Student: The target is a plasmid stabilization protein from Verrucomicrobiaceae, or possibly one domain of it: MKVHDVVWTLAVEADVQAIYEDYEQREEGAGDVFYADLLNCVQLLARHPLLGSSLKNRRLRRVLVYNRHFGLFYVPESRGVVLHALIDLRRDPEMLARRLRDL

The starting nanobody, numbered sequentially along its chain, is: EVQLVESGGGLVQAGGSLRLSCAASGSISNTHLNRWYRQAPGKQRELVASILFSSFAKYVDSVKGRFTISRDNAENTLYLQMNSLKPEDTAVYYCWDRRYDGGPGDYWGQGTQVTVSS

The predicted pose of the binder on its target:
Amino acid sequence: MKVHDVVWTLAVEADVQAIYEDYEQREEGAGDVFYADLLNCVQLLARHPLLGSSLKNRRLRRVLVYNRHFGLFYVPESRGVVLHALIDLRRDPEMLARRLRDL
Amino acid sequence: EVQLVESGGGLVQAGGSLRLSCAASGSISNTHLNRWYRQAPGKQRELVASILFSSFAKYVDSVKGRFTISRDNAENTLYLQMNSLKPEDTAVYYCWDRRYDGGPGDYWGQGTQVTVSS
């Protein structure tokens, strides 16, 4: 099975850092649990770039992470996947739409 | 299995500087959580600095502004730049690597001694 490249954009890195910090502020170690789940999902995407659901009229795809709390938004590319955003799906829909428009 | 080997420790006068290196036998990437810990005689091991991605570094209050954690993924090496050293920084310094790429995931270096004389 071929493993594809994974590109972490600065935007998705910032998303991950913010979520990690938020969990750690609530409970020591909770950020580690979240991050382990995220990385397992990214490893699956590296093997199966088309695993996520397509967004209508866009190349952007979404997979659900950490008990379906977050959407990991990415674009499959010829050499792998580019991770663009990790967004809390329980947030205000207007905020989510704005983040996706900027992608 | 990853091996981590620290170097760069030694004896230094107060006010001096040292740069610790931690060479990994395998790849280090921005997705790893990397840390330096230290253990002074008779004390518990304590966190000194941690880094996630290229832009997220944290430090214990006693070293803020004096120490800088960094890593060079091309060289598979984690660094700790230690400036304005104090006798209280005397300890064995350990590097630590947490990765999630195939098993439970903490790797420790063997440690390097830093001794700061007054």

Tutor: Every structure and outcome here is a computed prediction, with no laboratory measurement behind it.

Student: What does T to E at position 31 do?

Tutor: In the binder's CDR1, T31 rests against target W8, and its backbone hydrogen-bonds to target Y35. With E, predicted binding is stronger, so this becomes the running best. Both contacts persist. Binder R35 gains a hydrogen bond to target Y20 and binder Y100 reaches target N40, while binder S55 loses its bond to target Q17. The benefit may be indirect.

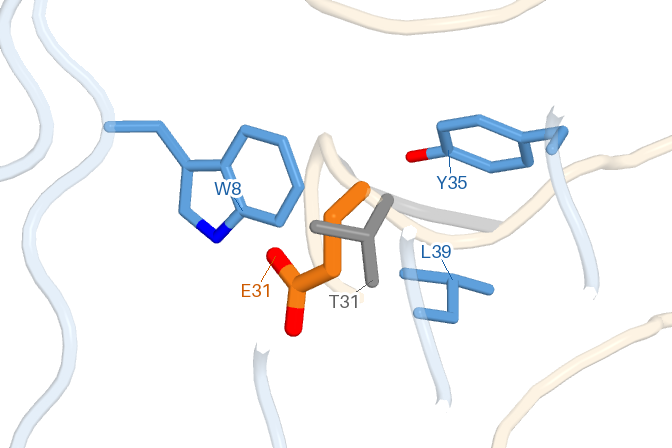
T to E at position 31 beside target W8, Y35 and L39, with the old side chain gray, the new one orange and target residues blue. These views use one predicted model apiece and draw its polar contacts as dashes; some don't hold up in repeat predictions, and the text doesn't count them.

Student: And F to W at position 53, in CDR2?

Tutor: F53 nestles among target W8, E13, V16 and Y35. The mutant is predicted to bind far worse, and no reliable placement emerges. The larger indole probably overfills this space.

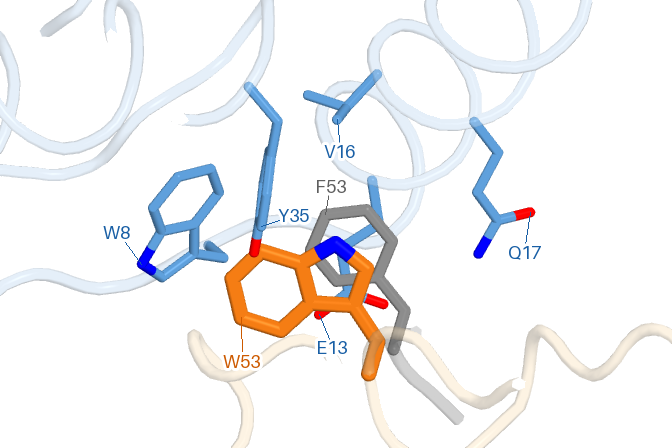
F to W at position 53, with target W8, E13, V16, Q17 and Y35.

Student: How about L to N at position 33 with S to H at position 54?

Tutor: L33 only grazes target Y20 and D32, as S54 does target E13. The pair underperforms in silico. N33 hydrogen-bonds to Y20 and H54 to E13, but binder F56 leaves Y20, and binder Y100 trades target N40 and Q43 for Y35. The new bonds may not repay the disturbed packing.

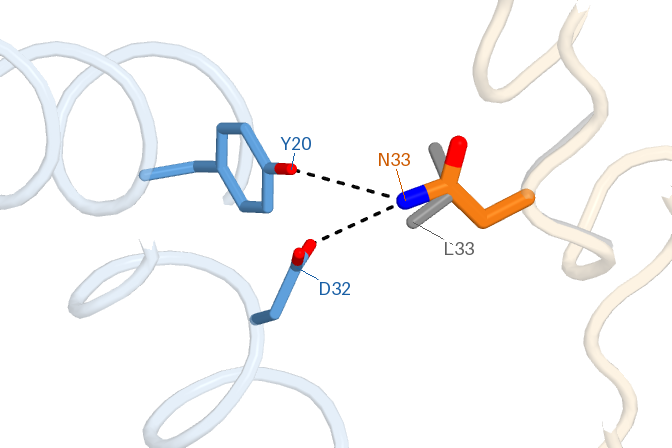
L to N at position 33, with target Y20 and D32.

Student: What about R to N at position 35?

Tutor: Binder R35 hydrogen-bonds to target Y20 and forms a salt bridge with target D32. This mutation is expected to reduce affinity sharply, leaving the binding mode uncertain. Asparagine likely lacks both the reach and the charge for that job.

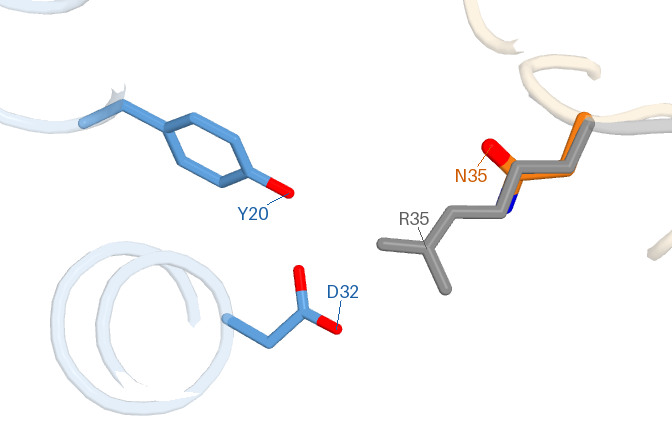
R to N at position 35, overlaid on the earlier pose, with target Y20 and D32.

Student: Suppose we take E to W at position 31.

Tutor: E31 lies against target W8, its backbone bonded to target Y35. The modelled interface deteriorates. W31 finds no lasting partner and the binder moves, with its H32 taking over those contacts while its F53 loses both. The indole seems to fit poorly here.

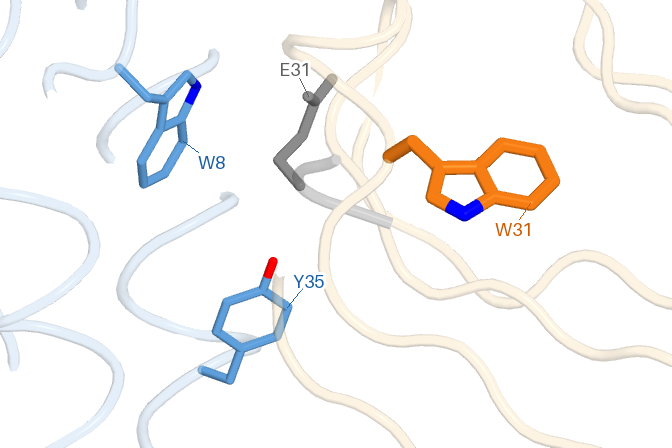
E to W at position 31, with target W8 and Y35.

Student: What comes of A to I at position 57?

Tutor: A57, in CDR2, makes no consistent contact with the target. The design outperforms the running best in silico and replaces it. I57 makes none either, so contacts don't explain the gain.

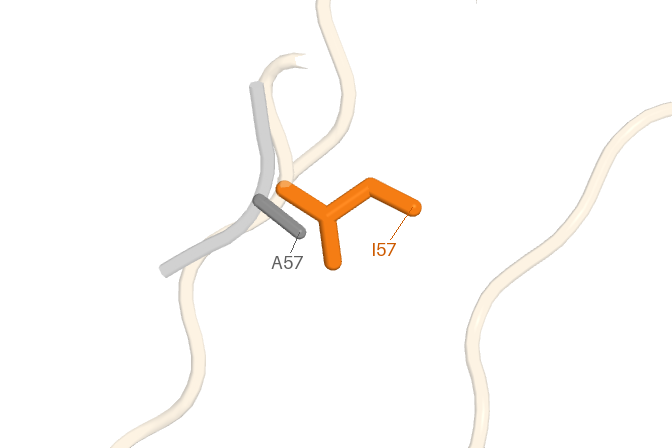
A to I at position 57, with no target residue near enough to draw.

Student: Can we pair R to Y at position 35 with L to F at position 52?

Tutor: R35 holds target Y20 and D32, and L52 leans on target Y35. Predicted binding is much weaker, with no dependable pose. Losing the salt bridge could suffice, though the larger F52 may also crowd the site.

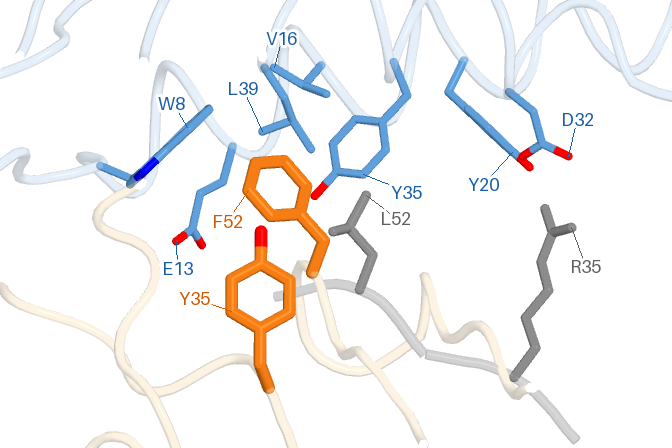
R to Y at position 35 and L to F at position 52, with target residues including Y20, D32 and Y35.

Student: Does F to Y at position 53 matter?

Tutor: F53 still sits among target W8, E13, V16 and Y35. The modelled interface deteriorates severely, and the binder cannot be placed with confidence. As with tryptophan, added size or a polar group probably suits this largely nonpolar spot badly.

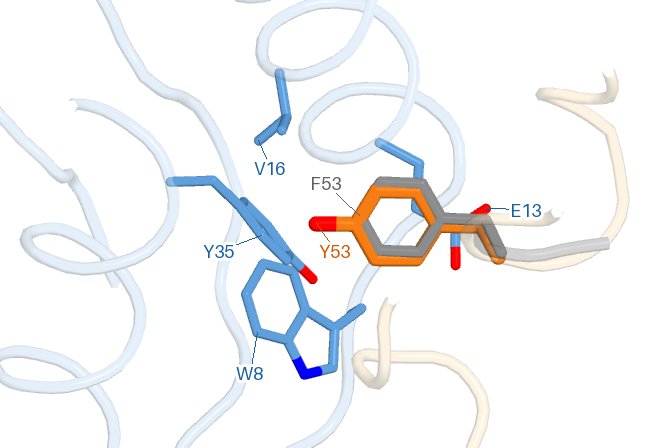
F to Y at position 53, with target W8, E13, V16 and Y35.

Student: What about E to Y at position 31 plus P to V at position 104?

Tutor: E31 touches target W8 and Y35, while P104, in CDR3, has no regular partner. Together they are expected to enhance affinity, and both carry forward. Y31 keeps the old contacts and adds target L39, and V104 settles against target A36, L39 and N40. Binder R98 also reaches L39, and binder Y100 swaps N40 for target V42. Wider nonpolar coverage of this helix plausibly helps, though neither mutation can be credited alone.

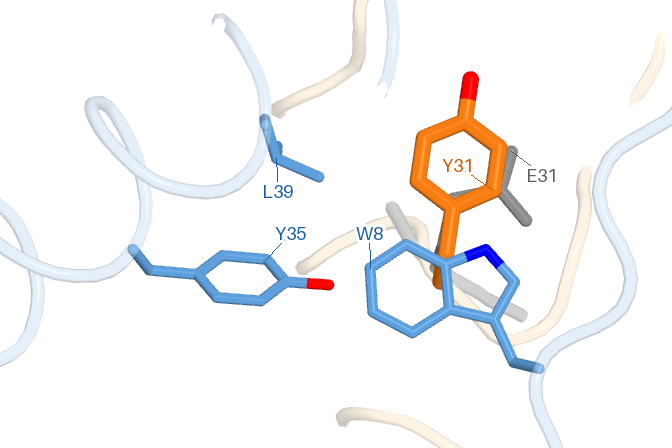
E to Y at position 31, with target W8, Y35 and L39.

Student: And H to N at position 32?

Tutor: Binder H32 has no persistent hold on the target. The mutant underperforms badly in silico. N32 has none either, but the binder shifts, separating its Y31 from target L39 and its Y100 from target V42. Histidine may support the shape of CDR1.

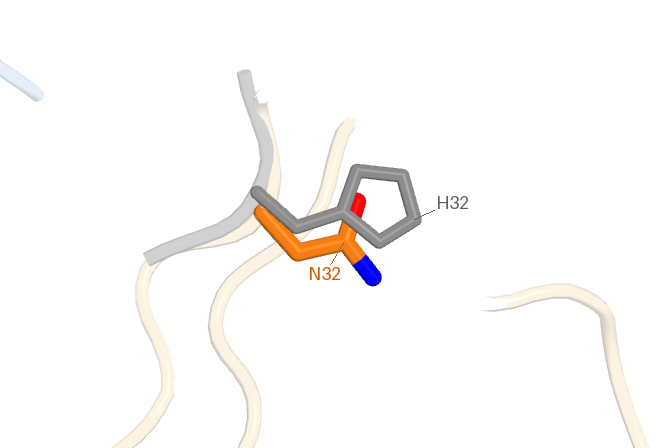
H to N at position 32, with no target residue in drawing range.

Student: Consider R to D at position 35, L to I at position 52, F to R at position 56 and V to L at position 104.

Tutor: On the target, R35 holds Y20 and D32, L52 meets Y35, F56 covers Q17, Y20 and E21, and V104 covers A36, L39 and N40. This design is predicted to bind much worse. It docks differently: D35 is unengaged, I52 adds target Y20, R56 forms salt bridges with target E24, E28 and D32, and L104 moves to target V3 and Q43. Relocating the positive charge may pull the binder out of register.

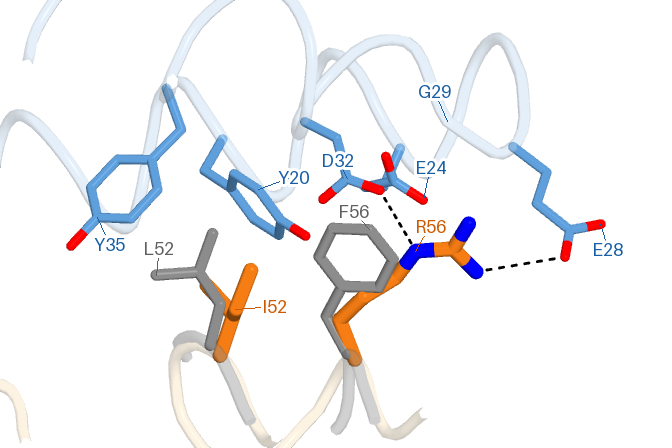
F to R at position 56 and L to I at position 52, the old binder overlaid on the new pose, with target residues including Y20, E24, E28, D32 and Y35.

Student: How does S to K at position 54 fare?

Tutor: S54 has no stable target contact at this stage. Predicted binding is essentially unchanged, and the running best keeps serine. K54 forms no lasting salt bridge with nearby target E13, so its charge apparently goes unused.

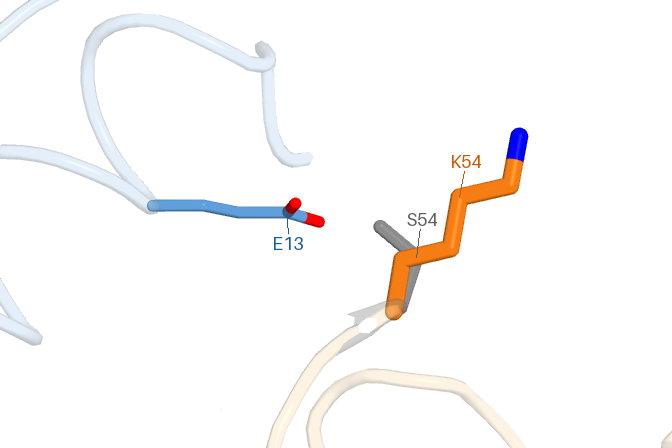
S to K at position 54, with target E13.

Student: Take L to G at position 33, L to M at position 52, F to Q at position 53 and R to Y at position 99.

Tutor: Both leucines now contact target Y35, F53 occupies its site by target W8, and R99 brushes target L39. The modelled interface deteriorates greatly, leaving no trustworthy arrangement. Stripping nonpolar surface from around Y35 is a plausible cause, but the mutations cannot be separated.

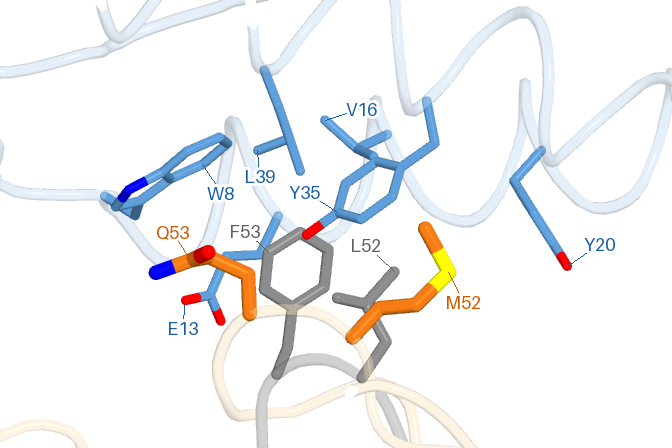
F to Q at position 53 and L to M at position 52, with target residues including W8, E13, V16 and Y35.

Student: What about L to N at position 33 alone?

Tutor: L33 rests on target Y35. Predicted binding is far weaker. N33 merely skims target Y20, and the binder slides. Salt bridges form from binder K58 to target E21 and binder R98 to target D32, but binder R35 loses Y20, and R98 loses target L39 and the D32 backbone. Leucine's nonpolar bulk probably keeps the binder seated.

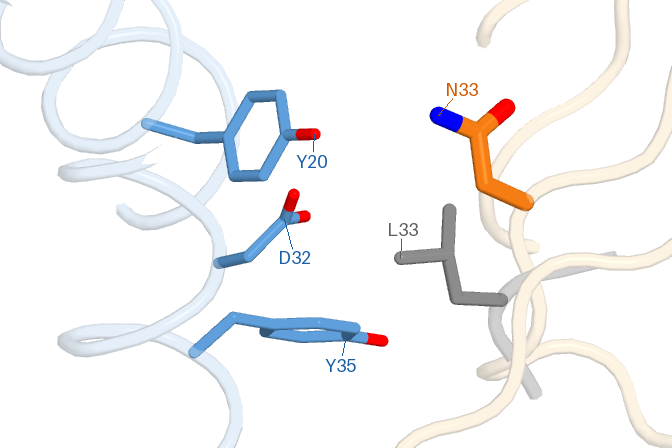
L to N at position 33, with target Y20, D32 and Y35.

Student: And F to M at position 56 with R to N at position 99?

Tutor: F56 lies across target Q17, Y20 and E21, and R99 is just within reach of target L39. The pair is expected to reduce affinity substantially. M56 keeps the same partners, but N99 disengages, binder R98 loses target L39 and the D32 backbone, and binder Y100 loses target V42. Either a loosened CDR3 or the missing flat ring could be responsible.

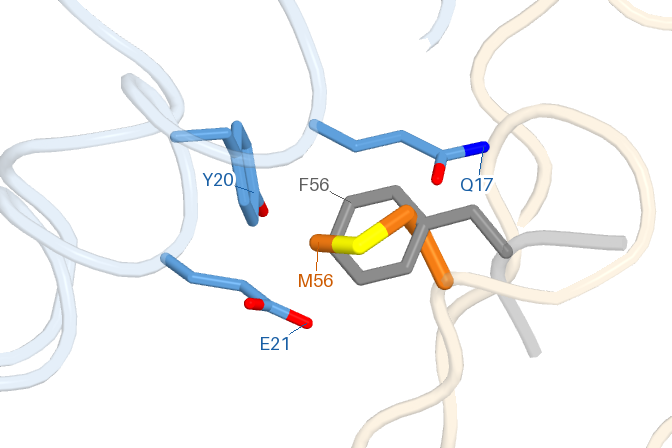
F to M at position 56, with target Q17, Y20 and E21.

Student: What happens with Y to E at position 31, N to M at position 34, F to L at position 53 and R to M at position 98?

Tutor: On the target, Y31 touches W8, Y35 and L39, F53 meets W8, E13, V16 and Y35, and R98 contacts L39 and the D32 backbone. Binder N34 has no steady partner. The modelled interface improves, making this the running best.

E31 keeps tyrosine's contacts and adds hydrogen bonds to target W8 and Q43. L53 retains all but Y35, M98 meets target A36, and M34 stays off the target. Binder S54 now hydrogen-bonds to target E13, while binder Y100 leaves target L39 and V42. The new bonds may outweigh the lost packing, but credit belongs to the set.

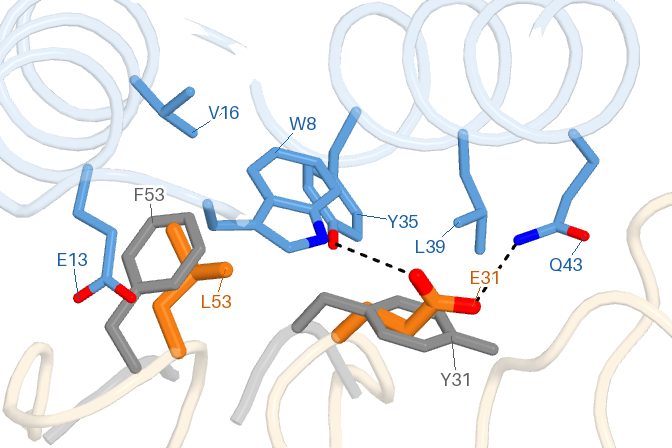
Y to E at position 31 and F to L at position 53, with target W8, E13, V16, Y35, L39 and Q43.

Student: How about L to Y at position 33 and F to H at position 56?

Tutor: L33 contacts target Y35, and F56 spans target Q17, Y20 and E21. The design is predicted to bind far worse. Y33 keeps Y35 and hydrogen-bonds to Y20, while H56 leaves Y20 and bonds to E21. Other contacts appear too, so the list hardly explains the drop, though burying polar groups may be costly.

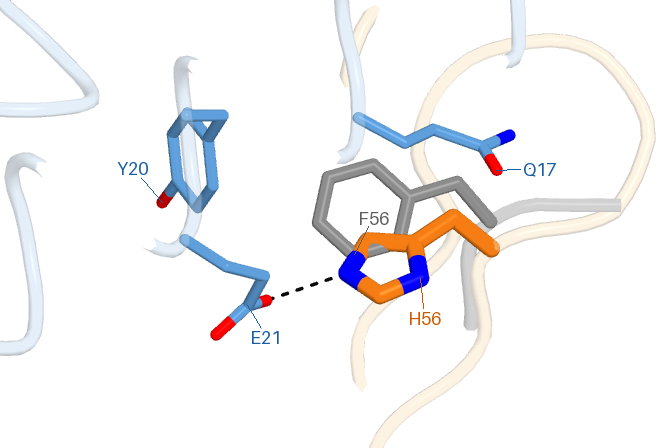
F to H at position 56, with target Q17, Y20 and E21.

Student: And E to M at position 31 with L to H at position 52?

Tutor: E31 hydrogen-bonds to target W8, Q43 and Y35 and touches L39, while L52 adjoins Y35. This pair underperforms heavily in silico. M31 retains only the W8 packing and the backbone bond. H52 hydrogen-bonds to target Q17 and Y35, and binder F56 abandons target Y20 and E21 for E13. Both the lost glutamate bonds and the displaced ring may contribute.

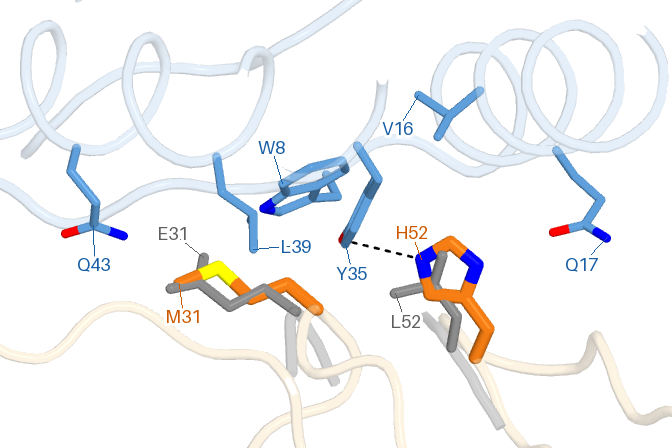
E to M at position 31 and L to H at position 52, with target residues including W8, Q17, Y35 and Q43.

Student: What about R to P at position 35, L to F at position 52, S to H at position 55 and Y to D at position 100?

Tutor: R35 grips target Y20 and D32, L52 meets target Y35, and S55 grazes target E13. Y100 lies along target Q43 and R47, hydrogen-bonding to the latter. Predicted binding is much weaker, and no convincing complex forms. Proline removes the salt bridge and may distort the strand, although any of these mutations could share the blame.

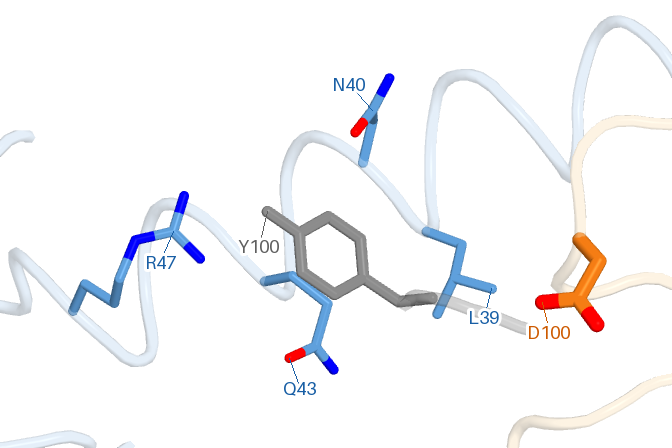
Y to D at position 100, overlaid on the earlier pose, with target L39, N40, Q43 and R47.

Student: Which design is best overall?

Tutor: The one carrying E31, M34, L53, I57, M98 and V104. It is predicted to bind far better than the start, with a confidently modelled interface: EVQLVESGGGLVQAGGSLRLSCAASGSISNEHLMRWYRQAPGKQRELVASILLSSFIKYVDSVKGRFTISRDNAENTLYLQMNSLKPEDTAVYYCWDMRYDGGVGDYWGQGTQVTVSS

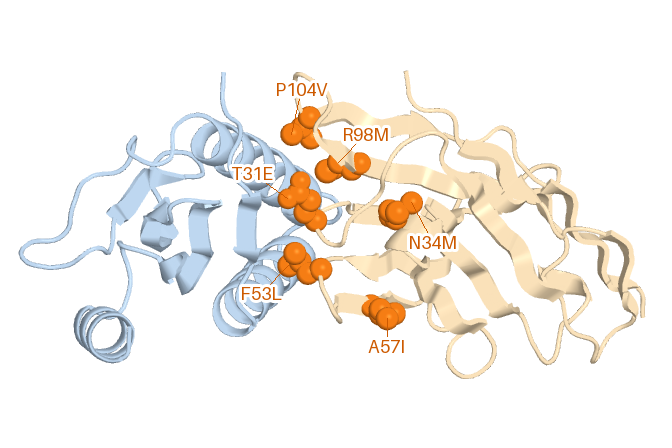
The final complex, with the target pale blue, the binder pale orange and side chains differing from the start as orange spheres.

Student: So what does this target want from a binder?

Tutor: The predictions favor nonpolar coverage of its helical face, anchored by well-placed polar contacts. Keep binder R35 for target Y20 and D32, leucines at 33 and 52 for target Y35, and F56 across target Q17, Y20 and E21. Position 53 suits leucine or phenylalanine against target W8, E13 and V16, and S54 bonds to E13.

At binder position 31, glutamate can hydrogen-bond to target W8 and Q43, though tyrosine also fits. In CDR3, M98 and V104 offer nonpolar surface around target A36, and Y100 reaches target Q43 and R47. Binder H32 and I57 are favored despite lacking steady contacts.

The predictions argue against tryptophan at 31, tryptophan or tyrosine at 53, asparagine at 32 or 33, and replacing R35. Polar replacements at 52 and 56 also look unpromising, though they appear only in combinations. Above all, avoid buying a new hydrogen bond or salt bridge at the cost of the existing fit.